Substitutions in a minibinder against deoxyuridine 5'-triphosphate nucleotidohydrolase

The target was deoxyuridine 5'-triphosphate nucleotidohydrolase.

Target sequence: MQALMHMMNSGKSCSVLKFTRSSRDAYVPTKGSDQAAGFDLKSIEEVLVPARSKALINTGIKIELPFGCYGRIAARSGLALHHSIDIGAGVIDPDYRGIVQVLLFNHSDKVFRVRKGDRIAQLICEKIYLPELEEVSELQYSQRGENGFGSTGTN

Starting binder: QDDRIKYYREVLELLIEILEEKKGKGGGSKFFDDDDGSNYLKVIDPDGTVYKFTKDDIEEIVKLLQ

This is the structural model for those sequences.
């Protein structure tokens, strides 16, 4: 029992993100450093995105997430700060095997150019629980109770 | 109206820049340097319409404005 649980918990299931390129023109995801939270996703496309508009950008890759993880497509801080780029949606379910696409919002007042090979977002593998849903008549006590949005610290 | 004119002016300026990149200015975009005519630039209109321009399309657009 304990030896099996140790083998299952060795981190083997969460150590590898697998990917394929849908064409030879697609770019390998990269990390900026060994401790970067995510892999930089690169555009396979040349795109002009109008001011205050959105685009769905093709990465040309497919992924297989590690067991127990979902994929989160997140903004790159430089694009957010300097170009007002935001990422919409961004949840990749563990069983998704389609092309990874990036929903990119341009909040600036200028046309935004996406170049082929540009790092337009990052992919973070996050551990997740997939619980069963249960309706109950009441919830257990908590000190926060019905307080949210920082209200537990107001007084 | 004026917002559409601003958009089209910005797009035209970018098309010219993209075309100049293809003329051997160090070819930062491999996309047009190795293009057999199948590659395209996606230009998204403010109403959400997607246009796809090949290199030849861009050259024609820029030529007509000269």
């Amino acid at each position: 029992m304990q030896a099996l649980m140790h083998m299952m918990n060795s981190g083997k299931s969460c150590s590898v993100l697998k990917f394929t390129r849908s064409s030879r023109d697609a770019y390998v995801p990269t990390k900026g450093s060994d401790q970067a939270a995510g892999f930089d996703l690169k555009s396979i496309e040349e795109v002009l995105v109008p001011a205050r508009s959105k685009a769905l950008i093709n990465t040309g890759i497919k992924i297989e997430l590690p067991f127990g993880c979902y994929g989160r497509i997140a903004a790159r801080s430089g694009l957010a700060l300097h170009h007002s780029i935001d990422i919409g949606a961004g949840v990749i379910d563990p069983d998704y095997r389609g092309i990874v696409q990036v929903l990119l919002f341009n909040h600036s007042d200028k046309v935004f150019r996406v170049r082929k090979g540009d790092r337009i977002a990052q992919l973070i593998c996050e551990k997740i629980y997939l619980p069963e849903l249960e309706e109950v008549s009441e919830l257990q006590y908590s000190q926060r109770g019905e307080n949210g949005f920082g209200s537990t610290g107001t007084n | 109206q004026d917002d559409r004119i601003k958009y089209y002016r910005e797009v035209l300026e970018l098309l010219i820049e993209i075309l100049e990149e293809k003329k051997g200015k160090g070819g930062g975009s491999k996309f047009f340097d190795d293009d057999d005519g199948s590659n395209y630039l996606k230009v998204i209109d403010p109403d959400g319409t997607v246009y796809k321009f090949t290199k030849d399309d861009i050259e024609e657009i820029v030529k007509l404005l000269q």

All structures and binding outcomes described here were computed, and none was measured.

1. The first step paired F31T with I44V in the binder. F31, in a loop, rested against target E46, while I44, in the first strand, touched target V47, P50 and A55 and shared a backbone hydrogen bond with L48. Predicted binding was reduced. T31 made no lasting contact, and V44 kept everything except V47. Both smaller side chains probably covered less of the target, but their effects could not be separated.

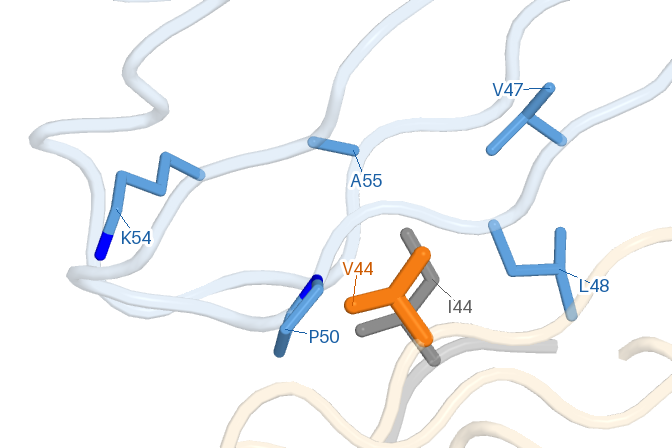
I44V near target V47, L48, P50, K54 and A55, with the old side chain gray, the new one orange and the target's residues blue. Here and below, any dashes link polar atoms that lie close in one sampled model; the text follows the consensus of the predictions, so the two can differ.

2. L14V and I18Y changed the binder's first helix, where L14 lay against target L48 and V111, and I18 against R113. The pair scored below the starting design. V14 kept L48 but traded V111 for R113, while Y18 touched R113 and hydrogen-bonded to E46. Binder E17 also gained a salt bridge with R113. The added polar contacts may have been a poor exchange for leucine's nonpolar fit.

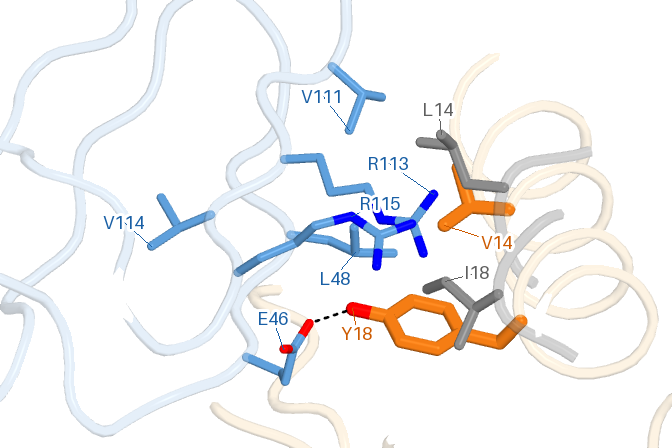
L14V and I18Y with target E46, L48, V111, R113, V114 and R115.

3. F31Y added a hydroxyl to the binder ring that rested on target E46. The substitution was expected to hurt binding. Y31 left E46 and only grazed K116, and binder S29 lost its hydrogen bond to E46, although the backbone of binder S38 gained one to K116. The more polar ring apparently could not settle where phenylalanine had.

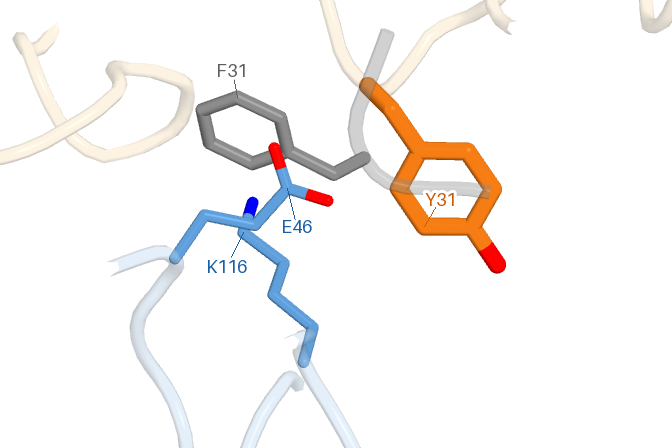
F31Y with target E46 and K116.

4. P46I replaced a binder loop proline that only brushed target P50 and S53. Predicted binding was essentially unchanged, so the starting design stayed. Isoleucine made the same faint contacts, suggesting a peripheral position. The bond from binder S29 to target E46 disappeared here too, evidently at little cost.

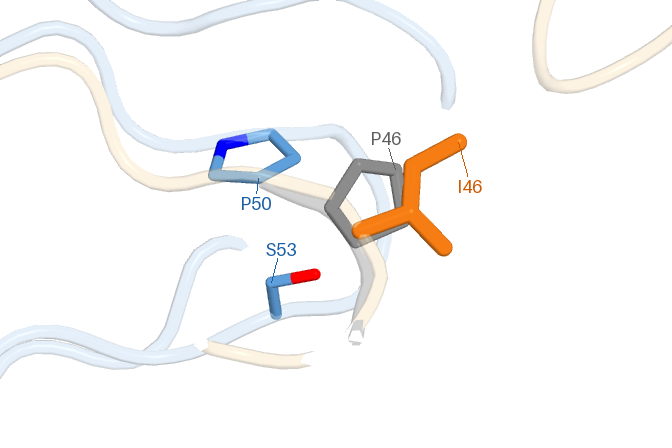
P46I with target P50 and S53.

5. This step combined Y7N and L41M. Y7, in the binder's first helix, sat against target P50 and V111, and L41, in its first strand, spanned target E46, V47 and L48. Predicted binding was greatly reduced. The binder could not be placed reliably, so no new contacts could be read. Replacing a ring with a small amide, or a branched leucine with a flexible methionine, could each have disrupted nonpolar packing.

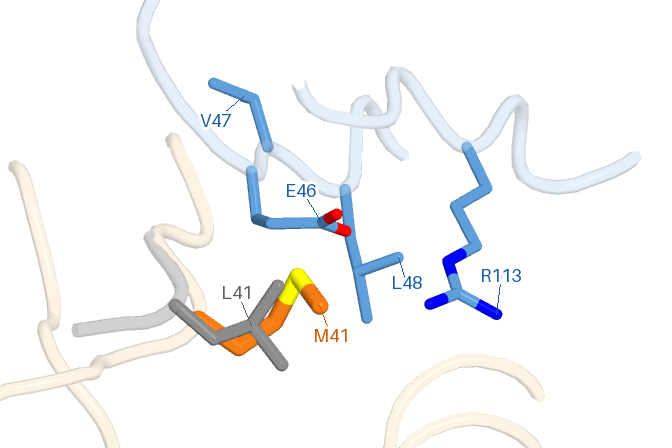
L41M with target E46, V47, L48 and R113.

6. V43M lengthened a binder strand residue that touched target L48. The variant scored below the starting design. M43 still reached L48, but its neighbor, binder I44, lost contact with target V47. Compact, beta-branched valine favors strands, and the longer methionine may have disturbed the local fit.

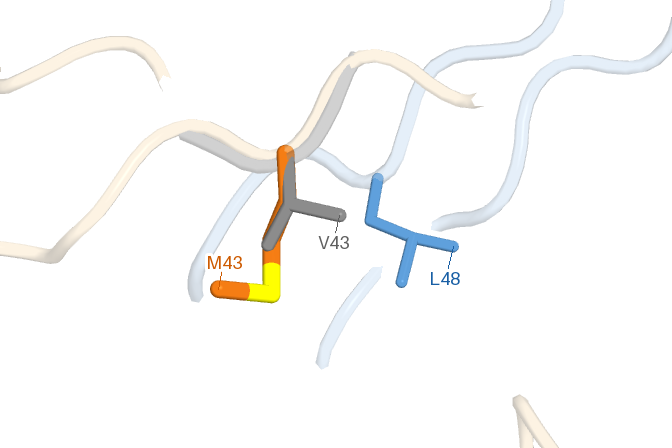
V43M with target L48.

7. L14Y put an aromatic ring in place of the binder leucine that met target L48 and V111. Predicted binding fell sharply. Y14 touched L48 and R113 but not V111. Hydrogen bonds from binder K6 and E10 to the backbone of target D109 and V111 were lost, as was the one from S29 to E46. The bulky ring probably displaced the helix.

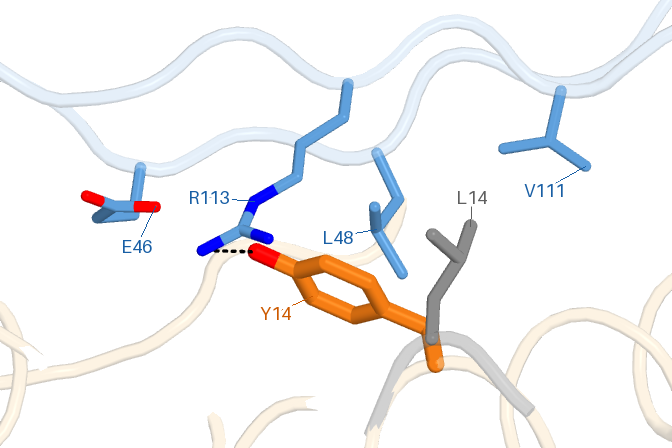
L14Y with target E46, L48, V111 and R113.

8. L14M and L41F altered two binder leucines that shared target L48, with L14 also touching V111 and L41 also touching E46 and V47. The design scored far below the start. Its position on the target was too uncertain to describe. Both replacements were nonpolar, which suggested that shape mattered around L48, though either could have been responsible.

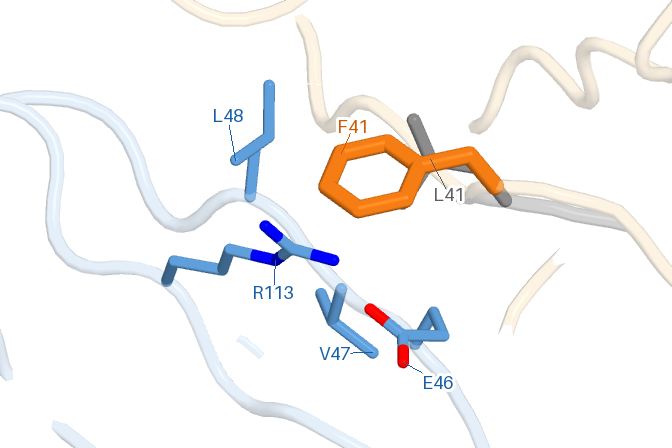
L41F with target E46, V47, L48 and R113.

9. S38Y enlarged a binder loop serine that had no persistent contact with the target. Predicted binding was improved, and this became the best design so far. Y38 lay against target I44 and E45, hydrogen-bonded to N58 and made a backbone hydrogen bond to K116. Nearby, binder D34 and D35 formed salt bridges with target K116 and R24. Tyrosine offers both a broad ring and a polar tip, and it probably anchored this acidic loop beside the target's basic residues. That seemed to outweigh losing the S29 bond and bringing binder D36 close to the like-charged target D25.

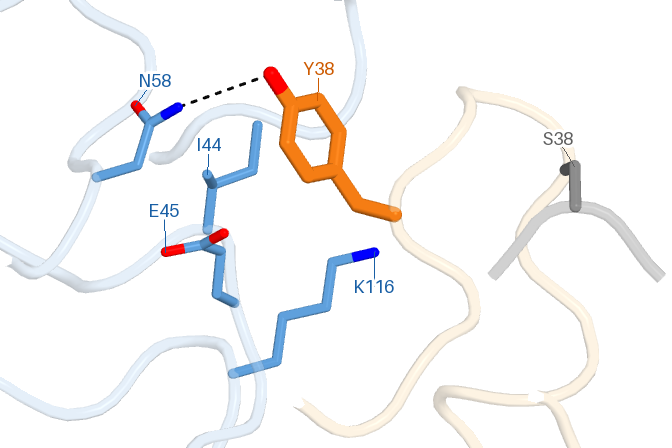
S38Y with target I44, E45, N58 and K116, with the old binder laid onto the new pose.

10. With Y38 carried forward, E10Q removed the charge from a binder helix residue that touched target V111 and hydrogen-bonded to its backbone. The variant scored about level with the best design so far and was not kept. Q10 preserved both contacts and added a hydrogen bond to the backbone of target D109, while binder K6 lost its own bond there. One bond apparently stood in for the other.

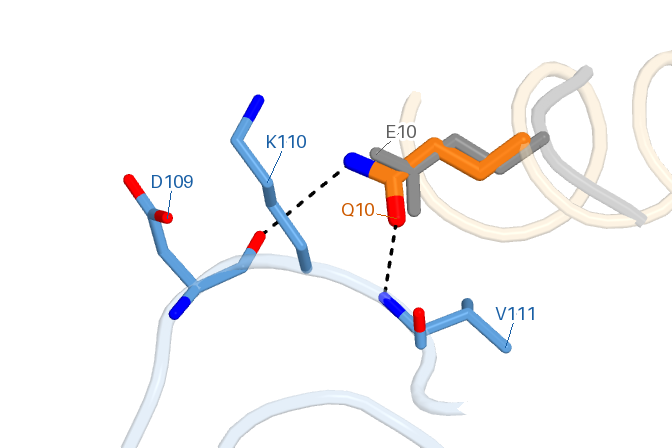
E10Q with target D109, K110 and V111.

11. L41V shortened the binder strand residue lying across target E46, V47 and L48. This was expected to hurt binding. V41 kept E46 and L48 but no longer reached V47. Binder I18 gained contact with E46, but E10 lost its hydrogen bond to target V111, and the D34 and D35 salt bridges broke. Leucine's extra reach probably helped seat both the helix and the loop.

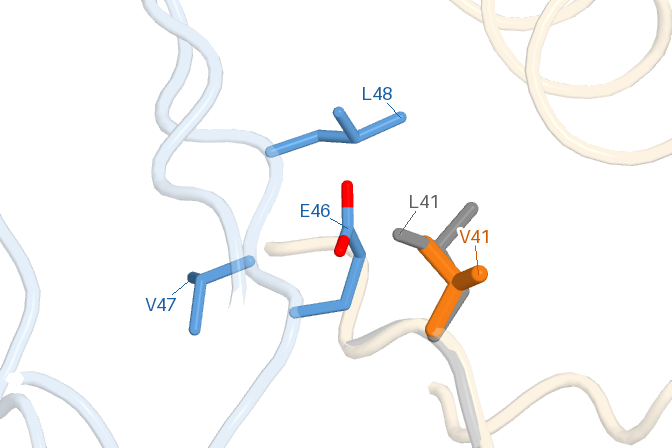
L41V with target E46, V47 and L48.

12. F31Y was tried again, now alongside Y38, with binder F31 still resting on target E46. It scored below the best design so far. As before, Y31 gave up E46 for a glancing contact with K116. The salt bridges from binder D34 and D35 also went, along with Y38's contact with target E45. Phenylalanine therefore seemed to help hold the whole loop in place.

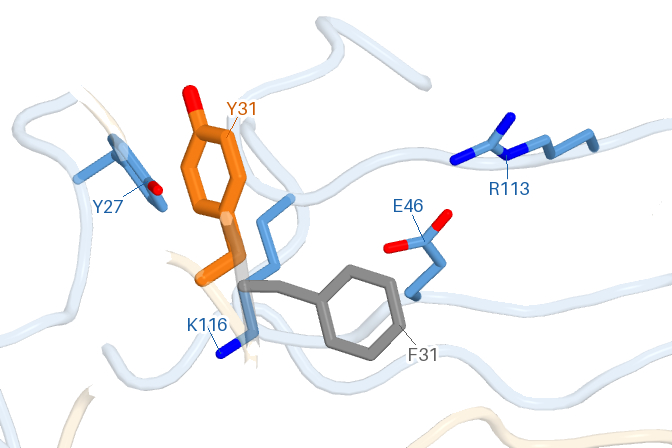
F31Y with target Y27, E46, R113 and K116.

13. I44M replaced the binder isoleucine that, in the best design so far, touched target P50 and A55 and paired with the backbone of L48. Predicted binding was reduced. M44 kept P50 and A55 and reached K54, but the backbone hydrogen bond was gone. An unbranched side chain may have held the strand less firmly against the target's strand.

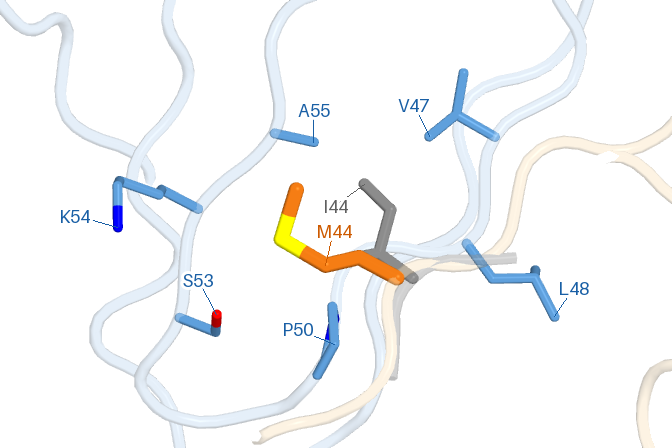
I44M with target V47, L48, P50, S53, K54 and A55.

14. L14V was made alone, trimming the binder side chain that met target L48 and V111. It scored far below the best design so far. As in step 2, V14 exchanged V111 for R113, and binder E17 formed a salt bridge with R113. Binder E10 lost its hydrogen bond to V111, and D35 its salt bridge with R24. Valine was probably too short to span the two nonpolar residues, and it also favors helices less than leucine does.

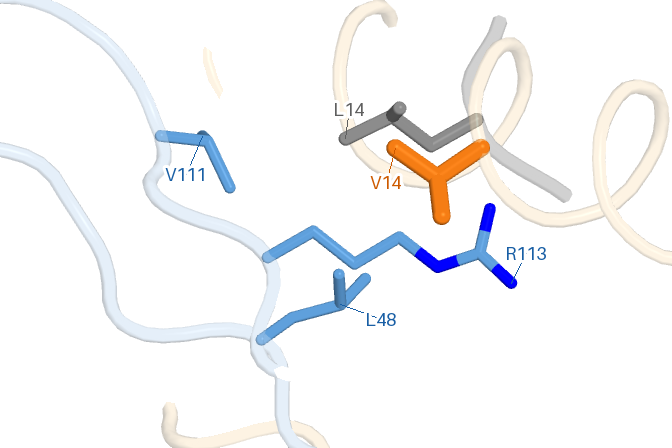
L14V with target L48, V111 and R113.

15. Y7F and L65N were made together. Binder Y7 lay against target P50 and V111, whereas L65, in the second helix, had no regular target contact. The pair scored above the best design so far and took its place. F7 kept both contacts, N65 made none, and binder Y40 lost a hydrogen bond to target E45. These contacts did not explain the gain. Phenylalanine may have suited the nonpolar patch better, or N65 may have acted through the binder's fold, but neither was tested alone.

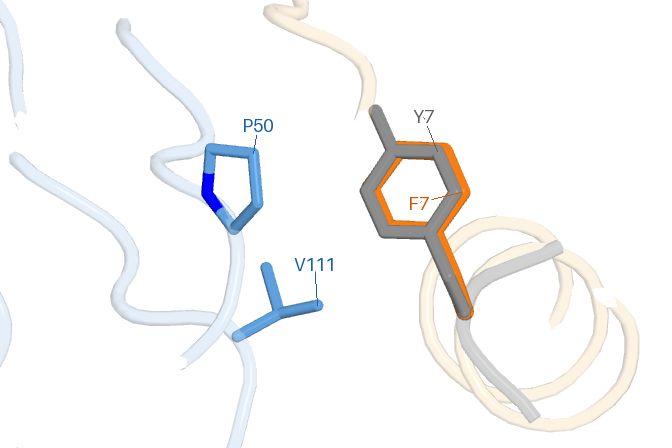
Y7F with target P50 and V111.

16. On the design carrying F7, Y38 and N65, E10Q was combined with L14E. Binder E10 touched and hydrogen-bonded to target V111, and L14 bridged L48 and V111. Predicted binding was much reduced. Q10 again took over K6's bond to target D109 and also touched K110, while E14 retained only L48. Since E10Q alone had been neutral on an earlier design, the likelier cause was the charged carboxylate placed against a nonpolar surface.

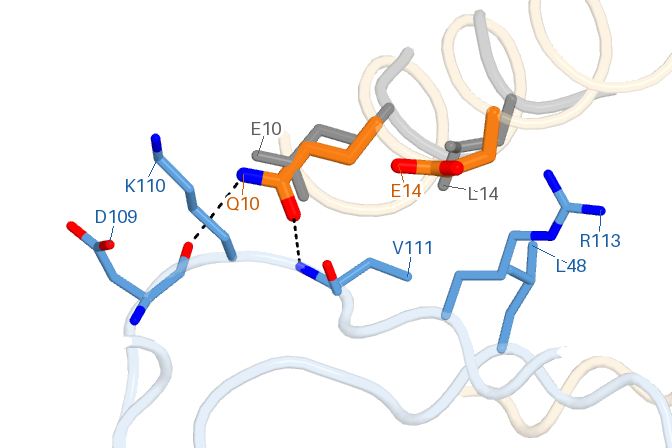
E10Q and L14E with target L48, D109, K110, V111 and R113.

17. F31R and D36V changed two binder loop residues. F31 rested on target E46, and D36 formed a salt bridge with K116 while lying against the like-charged D25. The combination was expected to hurt binding. Neither new residue held a contact, so arginine found no stable pairing with E46. Binder D34 also lost its salt bridge with K116, and Y38 its hydrogen bond to N58. Any relief of repulsion from D25 was apparently outweighed by a looser loop, though the loss could not be assigned to either substitution.

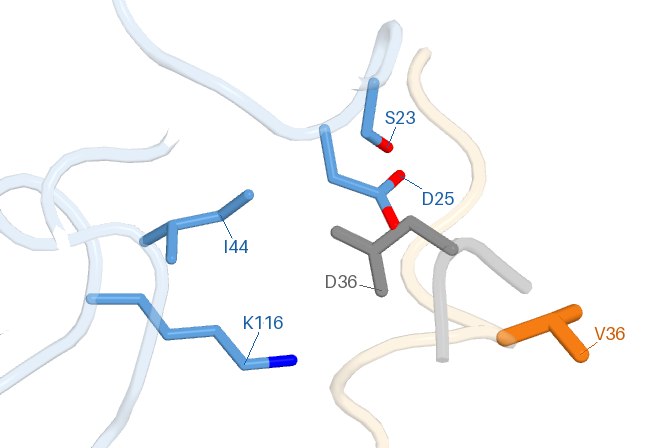
D36V with target S23, D25, I44 and K116.

The best design overall came from step 15 and carried Y7F, S38Y and L65N. Its predicted binding was greatly improved over the start, and its interface was modelled with confidence.

Final binder: QDDRIKFYREVLELLIEILEEKKGKGGGSKFFDDDDGYNYLKVIDPDGTVYKFTKDDIEEIVKLNQ

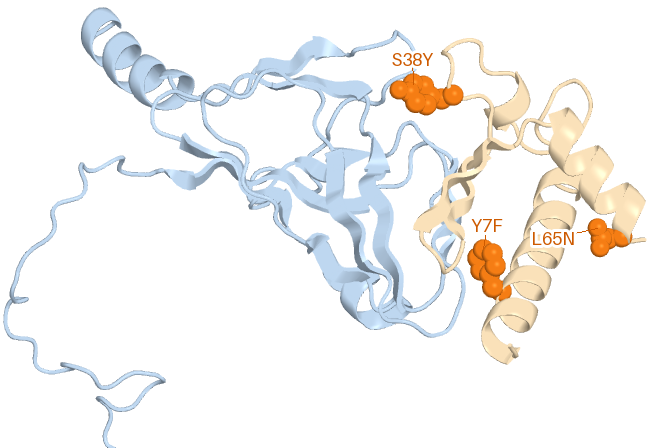
The whole final complex, with the target pale blue, the binder pale orange and the side chains that differ from the start as orange spheres.

The predictions favor a close nonpolar fit around target L48, P50 and V111, supplied by binder F7, V11, L14, L41, V43 and I44. Position 14 looks especially demanding: only leucine was seen to touch both L48 and V111, and valine or tyrosine alone sharply reduced predicted binding. Position 7 appears to suit an aromatic ring, with no evident need for a hydroxyl. In the strand, the predictions favor leucine at 41 and beta-branched residues at 43 and 44, with the backbones of binder K42 and I44 pairing with target E46 and L48.

In the binder's loop, they favor phenylalanine at 31 against target E46 and tyrosine at 38 reaching target I44, E45 and N58, with aspartates at 34 to 36 facing K116 and R24. Further salt bridges join binder K42 to target E45, and binder E21 to R113 and R115. Position 10 accepts glutamate or glutamine for bonding to the target backbone, and binder position 46 tolerates isoleucine.

The predictions argue against resizing or charging L14, shortening L41, placing methionine at 43 or 44, and making position 31 more polar. New polar contacts did not rescue predicted binding in designs that gave up nonpolar packing.